Scientist: The target is the long chain fatty acid-CoA synthetase Faa4p from Mycobacteriaceae, or possibly one domain of it.

Target sequence: MPMQPTLRRAQSLRSSRTHRKSFPTIGQSFDIEVTRETSGWLIRIPEIGGVTRARHRATVELAAREYIAERTGIPIGYIAIFVARETG

Starting antibody Fv: VH: QVQLVQSGAEVKKPGSSVKVSCKASGGTLYIYTISWVRQAPGQGLEYLGYILQMLDIINYNEKFKGRVTITADKSTSTAYMELSSLRSEDTAVYYCARSGGENGGGSYGFDVWGQGTMVTVSS VL: DVVMTQSPLSLPVTLGQPASISCRSSQSLLYEDGHSYLNWFQQRPGQSPRRLIYKASNRASGVPDRFSGSGSGTDFTLKISRVEAEDVGVYYCMQNYDLPITFGQGTKLEIK

Here is the predicted structure of the unmutated complex.
Amino acid sequence: MPMQPTLRRAQSLRSSRTHRKSFPTIGQSFDIEVTRETSGWLIRIPEIGGVTRARHRATVELAAREYIAERTGIPIGYIAIFVARETG
Amino acid sequence: QVQLVQSGAEVKKPGSSVKVSCKASGGTLYIYTISWVRQAPGQGLEYLGYILQMLDIINYNEKFKGRVTITADKSTSTAYMELSSLRSEDTAVYYCARSGGENGGGSYGFDVWGQGTMVTVSS
Amino acid sequence: DVVMTQSPLSLPVTLGQPASISCRSSQSLLYEDGHSYLNWFQQRPGQSPRRLIYKASNRASGVPDRFSGSGSGTDFTLKISRVEAEDVGVYYCMQNYDLPITFGQGTKLEIK
């Protein structure tokens, strides 16, 4: 499975495998692609092959984190979102 | 319907290593987060780390300072946890547990547990 | 690390009576989606833990409705409306809001 430039996943592995001090704000980042629809926003999450939706642009990242936590089991406070593409 | 079946009990000497396996039957591990948790006799539960093989994500509890190595084998649907430089206080039952999943069986956190593997460290 | 504190640690209960277990977290577990990422597990003697409650108040599949969870943010409660003999065991709260995942100390429920 191709992974997004997964610098953020390498961060998690690095903190456990490279005898280095980690930065205080370690999180697992996911890239999302968002598209305006008639009644909301379509959210694609390529790294997990996921799709979800939010009613308002302001809640897109919140909806993405919830979906990722549910699908992956990664604690929601550890998930960070990067909007890689926005259409509409 | 999925079960997590762990390897049998082990007795180890201080300073050695132990590798516990956790095999999924009736399903796969690849898309799930597989976590390891231990329980010393008469004590509570302690998180060791997890692996999400699909995304090559591994997280370790820093308390163990690199003594824990977690891996997985997609072809056998088996996850492994290795604990090195064993001490008597590492005596515990070691559990694997599953989270997440494609179909949102989607229960939040540790919906399926292995039966546990007793590891005894004594000289 | 998020510290989870349970009370009481030992809970003797008469059969058929209610039981209540408290769990407090050192940090809020409330996410912006309105959910608190707090779970309850039951461990019967000699068994693996079994999940009872997720997201503070949602009963897991197969869990009897006499078990209920409540609370938000930092203060949570597990209630058993009528204790049965099969409820003997140790109950743990667990937060999965942030890493490392952490558990309360456990509450041992016994029949008087």
């Amino acid at each position: 499975m191709p992974m997004q430039p997964t610098l953020r996943r390498a961060q998690s592995l690095r903190s456990s495998r490279t005898h280095r001090k980690s930065f205080p704000t370690i999180g697992q980042s996911f890239d999302i692609e968002v598209t305006r629809e008639t009644s909301g926003w379509l959210i694609r999450i390529p790294e997990i092959g996921g799709v979800t939706r939010a009613r308002h642009r302001a809640t897109v990242e919140l909806a993405a984190r919830e979906y990722i936590a549910e699908r992956t089991g990664i604690p929601i406070g550890y998930i960070a979102i990067f909007v890689a593409r926005e259409t509409g | 319907q999925v079960q997590l079946v762990q390897s049998g009990a082990e007795v180890k000497k201080p300073g050695s290593s132990v590798k516990v396996s956790c095999k999924a039957s009736g399903g796969t591990l690849y898309i799930y987060t597989i976590s390891w948790v231990r329980q010393a006799p008469g004590q509570g539960l302690e998180y060791l780390g997890y692996i999400l093989q699909m995304l090559d994500i591994i997280n370790y509890n820093e308390k163990f300072k690199g003594r824990v190595t977690i891996t997985a084998d997609k072809s056998t649907s088996t996850a492994y946890m290795e604990l090195s430089s064993l001490r008597s206080e590492d005596t515990a039952v070691y559990y694997c547990a599953r989270s997440g999943g494609e179909n949102g069986g989607g229960s939040y956190g540790f919906d399926v547990w292995g039966q546990g593997t007793m590891v005894t460290v004594s000289s | 690390d998020v510290v989870m504190t349970q009370s009481p640690l030992s809970l003797p209960v008469t059969l058929g009576q209610p039981a209540s277990i408290s769990c407090r977290s050192s940090q809020s577990l409330l996410y912006e989606d309105g959910h608190s990422y707090l779970n309850w597990f039951q461990q019967r003697p000699g068994q693996s833990p079994r999940r009872l409650i997720y997201k503070a108040s949602n009963r897991a599949s197969g869990v009897p409705d006499r078990f209920s969870g409540s609370g938000s943010g930092t203060d949570f409660t597990l209630k058993i409306s009528r204790v049965e003999a099969e409820d003997v065991g140790v109950y743990y709260c667990m937060q999965n809001y942030d890493l490392p995942i952490t558990f309360g100390q456990g509450t041992k429920l016994e029949i008087k």

Colleague: All structures and outcomes here are computational predictions, with no experimental measurements behind them.

Scientist: I'll number each chain sequentially, with H: for heavy, L: for light and no prefix for the target. How does the first trial, H:I57N, H:G100K and L:L99N, fare?

Colleague: It is expected to hurt badly. Originally, H:I57 rests against Q28, L:L99 against P75 and Y78, and H:G100 grazes E70 through G73. The variant cannot be placed reliably, so its contacts offer no explanation. The starting design remains our reference, the best so far.

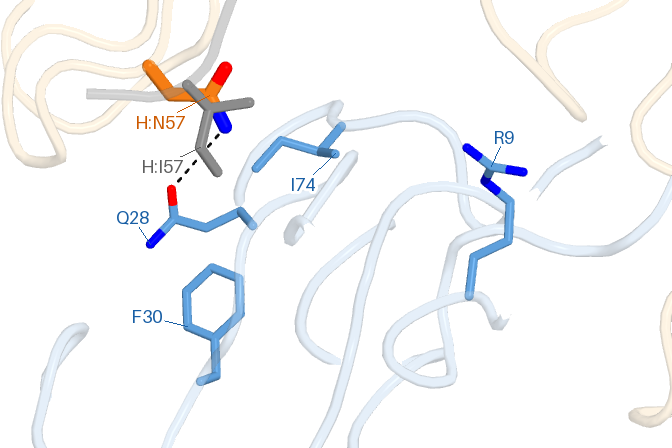
H:I57N near target Q28, F30 and I74, with the old side chain gray, the new one orange and target residues blue. Each close-up shows one of several predicted models, with close polar atoms joined by dashes; a bond that most other predictions lack is treated as absent in the text.

Scientist: What about H:L55W, in CDR-H2?

Colleague: It comes out far behind in the prediction. Leucine nestles against F30, E47 and I48, whereas tryptophan yields no trustworthy pose. The larger ring may not fit there.

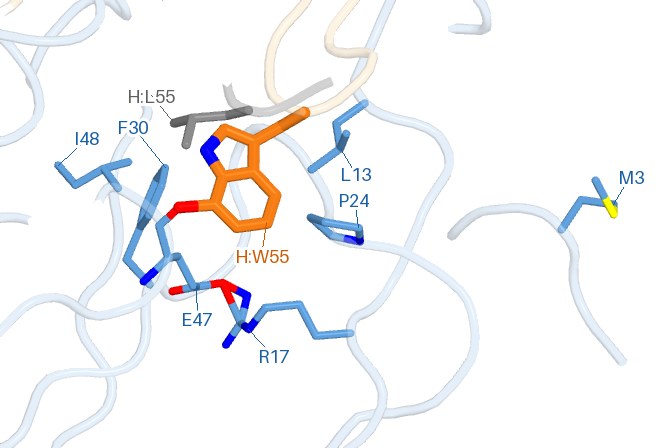
H:L55W with target F30, E47 and I48.

Scientist: And H:T33Q, H:I57H and H:G106K together?

Colleague: They are predicted to be deleterious. H:Q33 moves a hydrogen bond from the backbone of T72 to that of G73, H:H57 contacts I74 instead of Q28, and H:K106 loses glycine's faint contact with E70. The binder shifts, gaining some contacts but costing L:Y97 its packing on I76 and backbone bond to G77. No single mutation can be blamed.

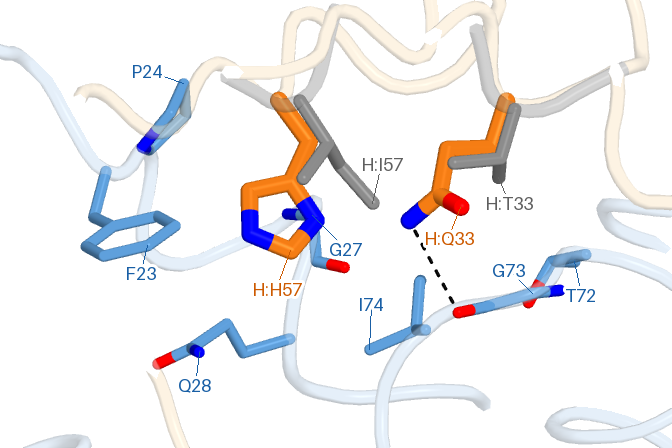
H:I57H and H:T33Q with target Q28, T72, G73 and I74.

Scientist: What happens with H:D56W, H:I58Y and L:Y31D?

Colleague: That variant is predicted to bind more weakly. The heavy positions, previously without steady contacts, now reach Q4, H:W56 only just. L:D31 forms a salt bridge with R65 and keeps I76, but gives up tyrosine's packing on L62 and R65. As the pose moves, L:I101 also leaves P75. The gains apparently fail to repay the lost packing.

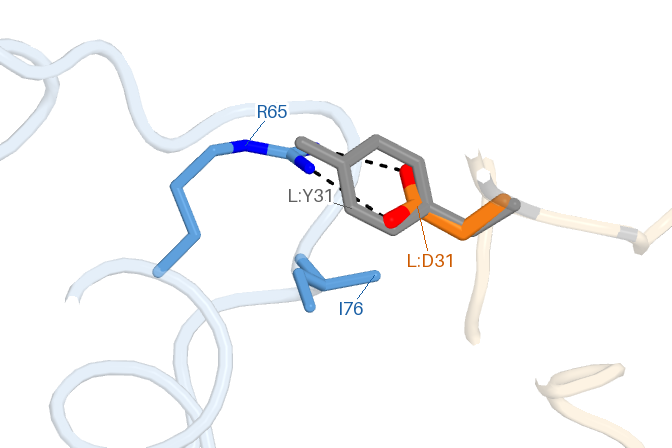
L:Y31D with target R65 and I76, the old binder laid onto the new pose.

Scientist: How about L:D98I, in CDR-L3?

Colleague: It is predicted to be neutral. Aspartate only skims P75, G77 and Y78, while isoleucine lies against Q4 and Y78. The added contact brings no evident benefit, and the mutation is not kept.

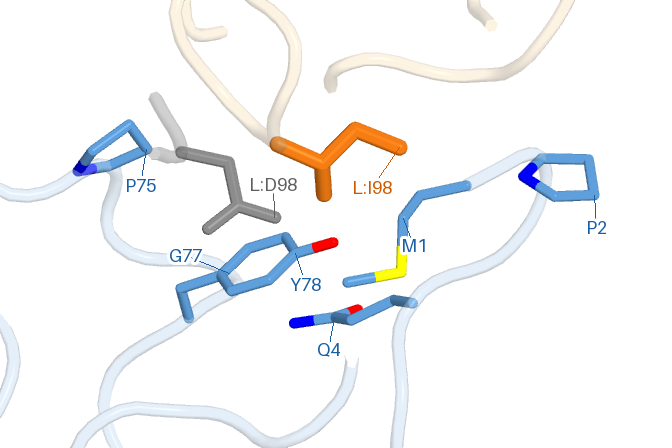
L:D98I with target Q4, P75, G77 and Y78.

Scientist: And next door, L:L99V?

Colleague: This is expected to help, and it becomes the reference. Valine keeps leucine's contacts with P75 and Y78, so the shorter hydrophobic side chain may fit those rings more comfortably. Elsewhere, H:Y108 gains a hydrogen bond to E70, while L:Y31 loses one to R65.

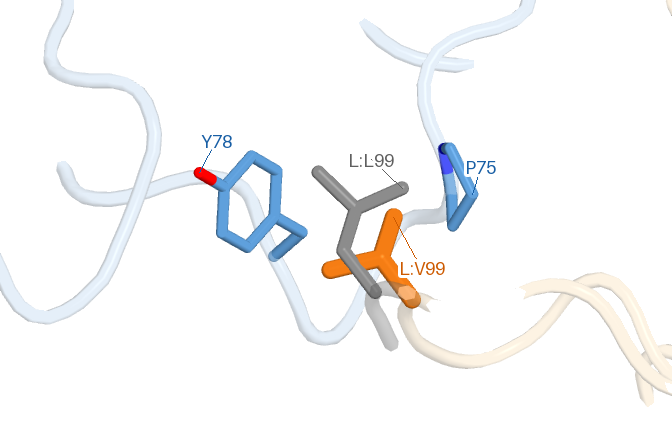
L:L99V with target P75 and Y78.

Scientist: What does H:G100T do in CDR-H3?

Colleague: It is inferior by the score. Glycine brushes E70 through G73, but threonine makes no steady contact, and neighbouring H:G101 loses its backbone bond to R71. The loop may need glycine's small size or flexibility to approach the target.

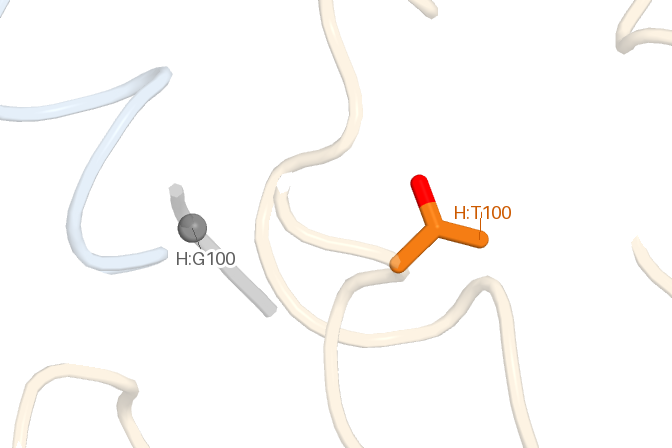
H:G100T, the old binder laid onto the new pose, with no target residue near enough to draw.

Scientist: Suppose L:Y37I, L:Y97L and L:V99G are combined?

Colleague: The result is predicted to bind far more weakly. L:I37 still meets I76, but L:L97 loses tyrosine's packing on I76 and G77 and the backbone bond to G77. L:G99 trades packing on P75 and Y78 for a backbone hydrogen bond to Y78. In the shifted pose, H:Y50 reaches both rings while H:Y108 leaves E70. Shrinking all three side chains probably removes too much nonpolar surface.

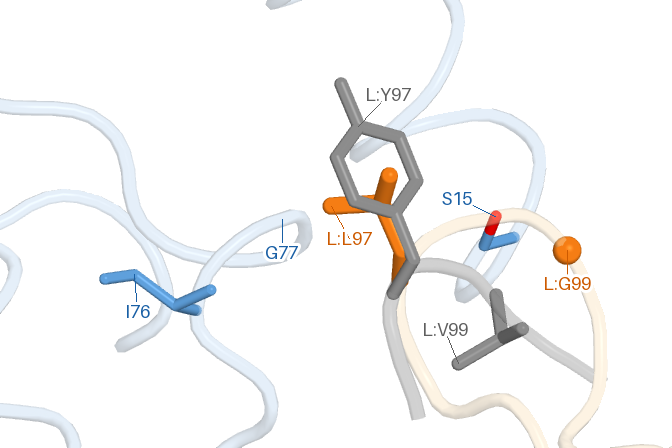
L:Y97L and L:V99G with target I76 and G77, the old binder laid onto the new pose.

Scientist: How does H:D56S compare?

Colleague: It comes out about level in the prediction, so the reference stands. Aspartate has no steady partner and serine scarcely reaches M3, suggesting a peripheral position. L:Y31 regains its bond to R65 without apparent benefit.

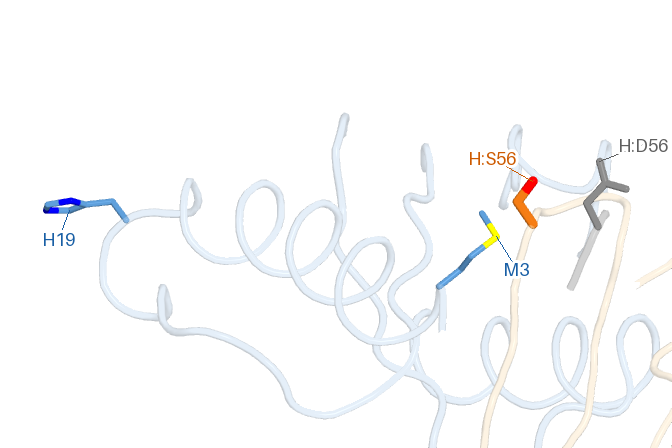
H:D56S with target M3 and H19.

Scientist: And its neighbour, H:I57E?

Colleague: That is predicted to be strongly deleterious. Both residues lie against Q28, so the contacts alone don't explain it. One possibility is the cost of partly burying a charge with no opposite charge to pair with.

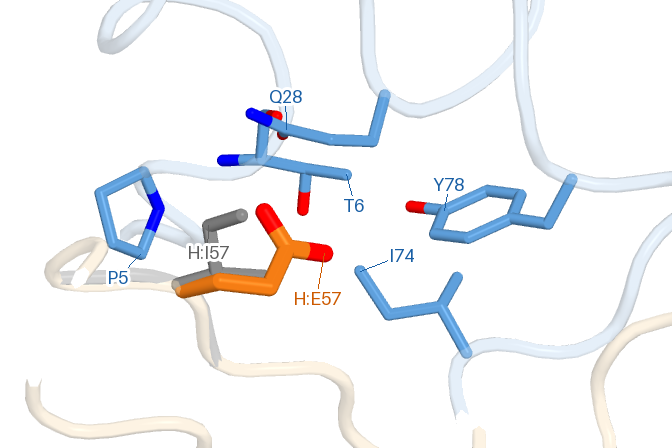
H:I57E with target Q28, I74 and Y78, the old binder laid onto the new pose.

Scientist: What about a trial pairing H:T33L with L:D33N?

Colleague: The pair comes out ahead in the prediction and joins L:L99V in the reference. In CDR-H1, leucine exchanges threonine's bond to the T72 backbone for packing on G73 and I74. In CDR-L1, asparagine replaces a negative charge beside E66 with a hydrogen bond to it. The pose adjusts, bringing H:Y50 onto P75. Better packing and relieved repulsion are both plausible, but this trial cannot separate them.

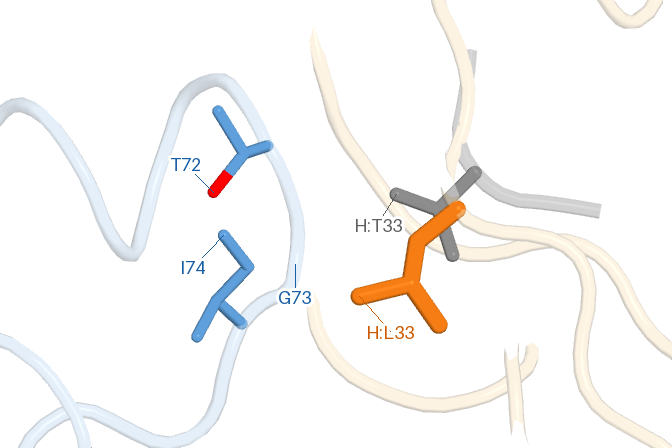
H:T33L with target T72, G73 and I74.

Scientist: What follows from L:Y31F?

Colleague: It is expected to make little difference and is not adopted. Tyrosine's hydrogen bonds to R65 and the L62 backbone disappear, while the ring still covers L62, R65 and I76. The ring therefore seems to matter more than the hydroxyl.

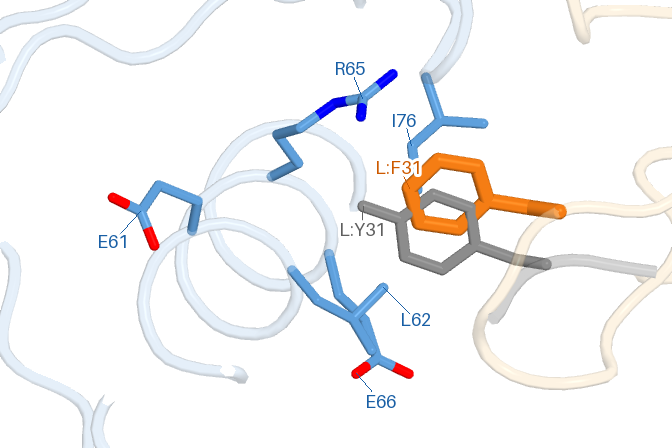
L:Y31F with target L62, R65 and I76.

Scientist: And L:Y31F together with H:E102W and L:E32G?

Colleague: This variant is predicted to bind more tightly, and all three mutations enter the reference. Where glutamate hardly reaches R71, H:W102 lies against I48 and R71 and bonds to R71 through its backbone. L:F31 keeps the ring contacts, while L:G32 largely lets go of L62. The pose shifts, adding H:L33 packing on T72 and breaking the H:G101 bond to R71. Since L:Y31F alone is neutral, tryptophan's broad surface is a tempting explanation, though L:E32G may contribute.

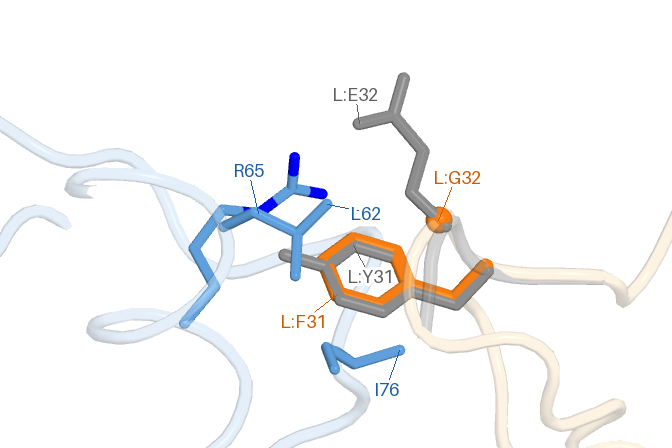
L:Y31F and L:E32G with target L62, R65 and I76, the old binder laid onto the new pose.

Scientist: How do L:V99Y and L:I101W fare?

Colleague: They are far inferior by the score. In the reference, both positions touch P75, and L:V99 also meets Y78. No dependable pose emerges for the variant; perhaps two large rings overcrowd this spot.

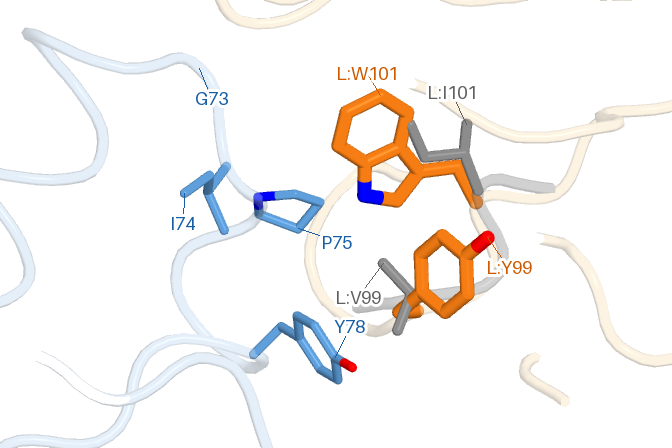
L:V99Y and L:I101W with target P75 and Y78, the variant laid onto the earlier design's pose.

Scientist: And H:Y50R with L:D98N?

Colleague: They are expected to hurt greatly. Arginine swaps tyrosine's packing on P75 for a hydrogen bond to the G73 backbone, and H:L33 loses I74 as the binder moves. L:N98 skims the same residues as aspartate. That casts suspicion on the arginine, although its effect is not isolated.

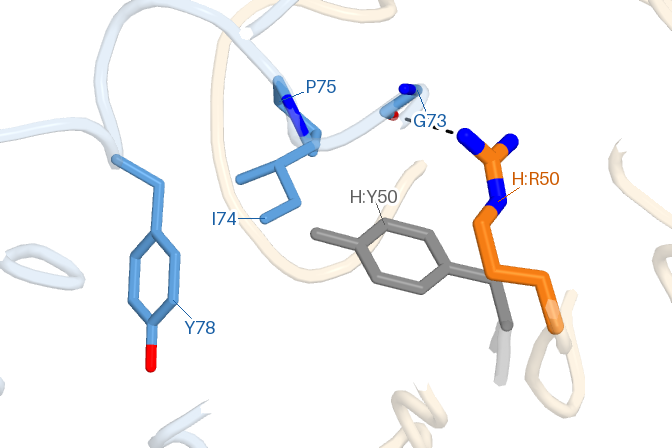
H:Y50R with target G73, I74, P75 and Y78.

Scientist: Which design is best overall?

Colleague: The one carrying H:T33L, H:E102W, L:Y31F, L:E32G, L:D33N and L:L99V. It comes out far ahead of the start in the prediction, with a confidently modelled interface.

Final sequence: VH: QVQLVQSGAEVKKPGSSVKVSCKASGGTLYIYLISWVRQAPGQGLEYLGYILQMLDIINYNEKFKGRVTITADKSTSTAYMELSSLRSEDTAVYYCARSGGWNGGGSYGFDVWGQGTMVTVSS VL: DVVMTQSPLSLPVTLGQPASISCRSSQSLLFGNGHSYLNWFQQRPGQSPRRLIYKASNRASGVPDRFSGSGSGTDFTLKISRVEAEDVGVYYCMQNYDVPITFGQGTKLEIK

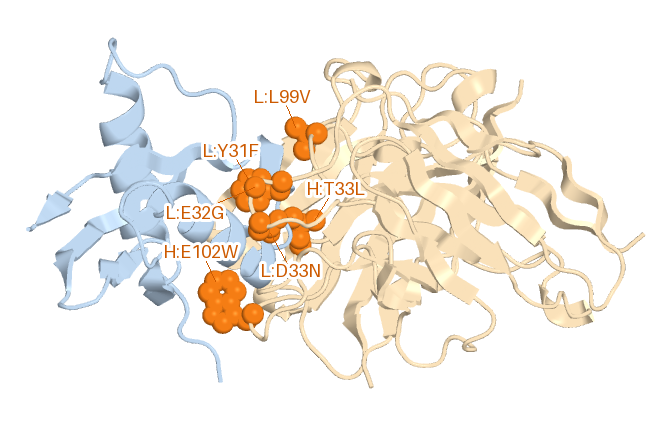
The whole final complex, with the target pale blue, the binder pale orange and side chains that differ from the start as orange spheres.

Scientist: So what does this target want from a binder?

Colleague: The predictions favor well-fitted nonpolar cover over T72 through Y78: aliphatic H:L33, H:L52, L:V99 and L:I101, with aromatic H:Y50, L:Y37 and L:Y97, the last also bonding backbone to backbone. They favor leucine at H:55 against F30 and I48, isoleucine at H:57 against Q28, and a ring at L:31 over L62, R65 and I76.

The acidic helix residues take polar partners in the final model: L:N33 for E66, and L:K55 and CDR-H3 for E70. Support for H:L33, L:N33 and H:W102, which covers I48 and R71, comes only from combined mutations.

The predictions also favor keeping H:G100, and avoiding tryptophan at H:55, glutamate at H:57 and probably arginine at H:50. Around P75 and I76, they disfavor both enlarging and trimming several light-chain side chains at once.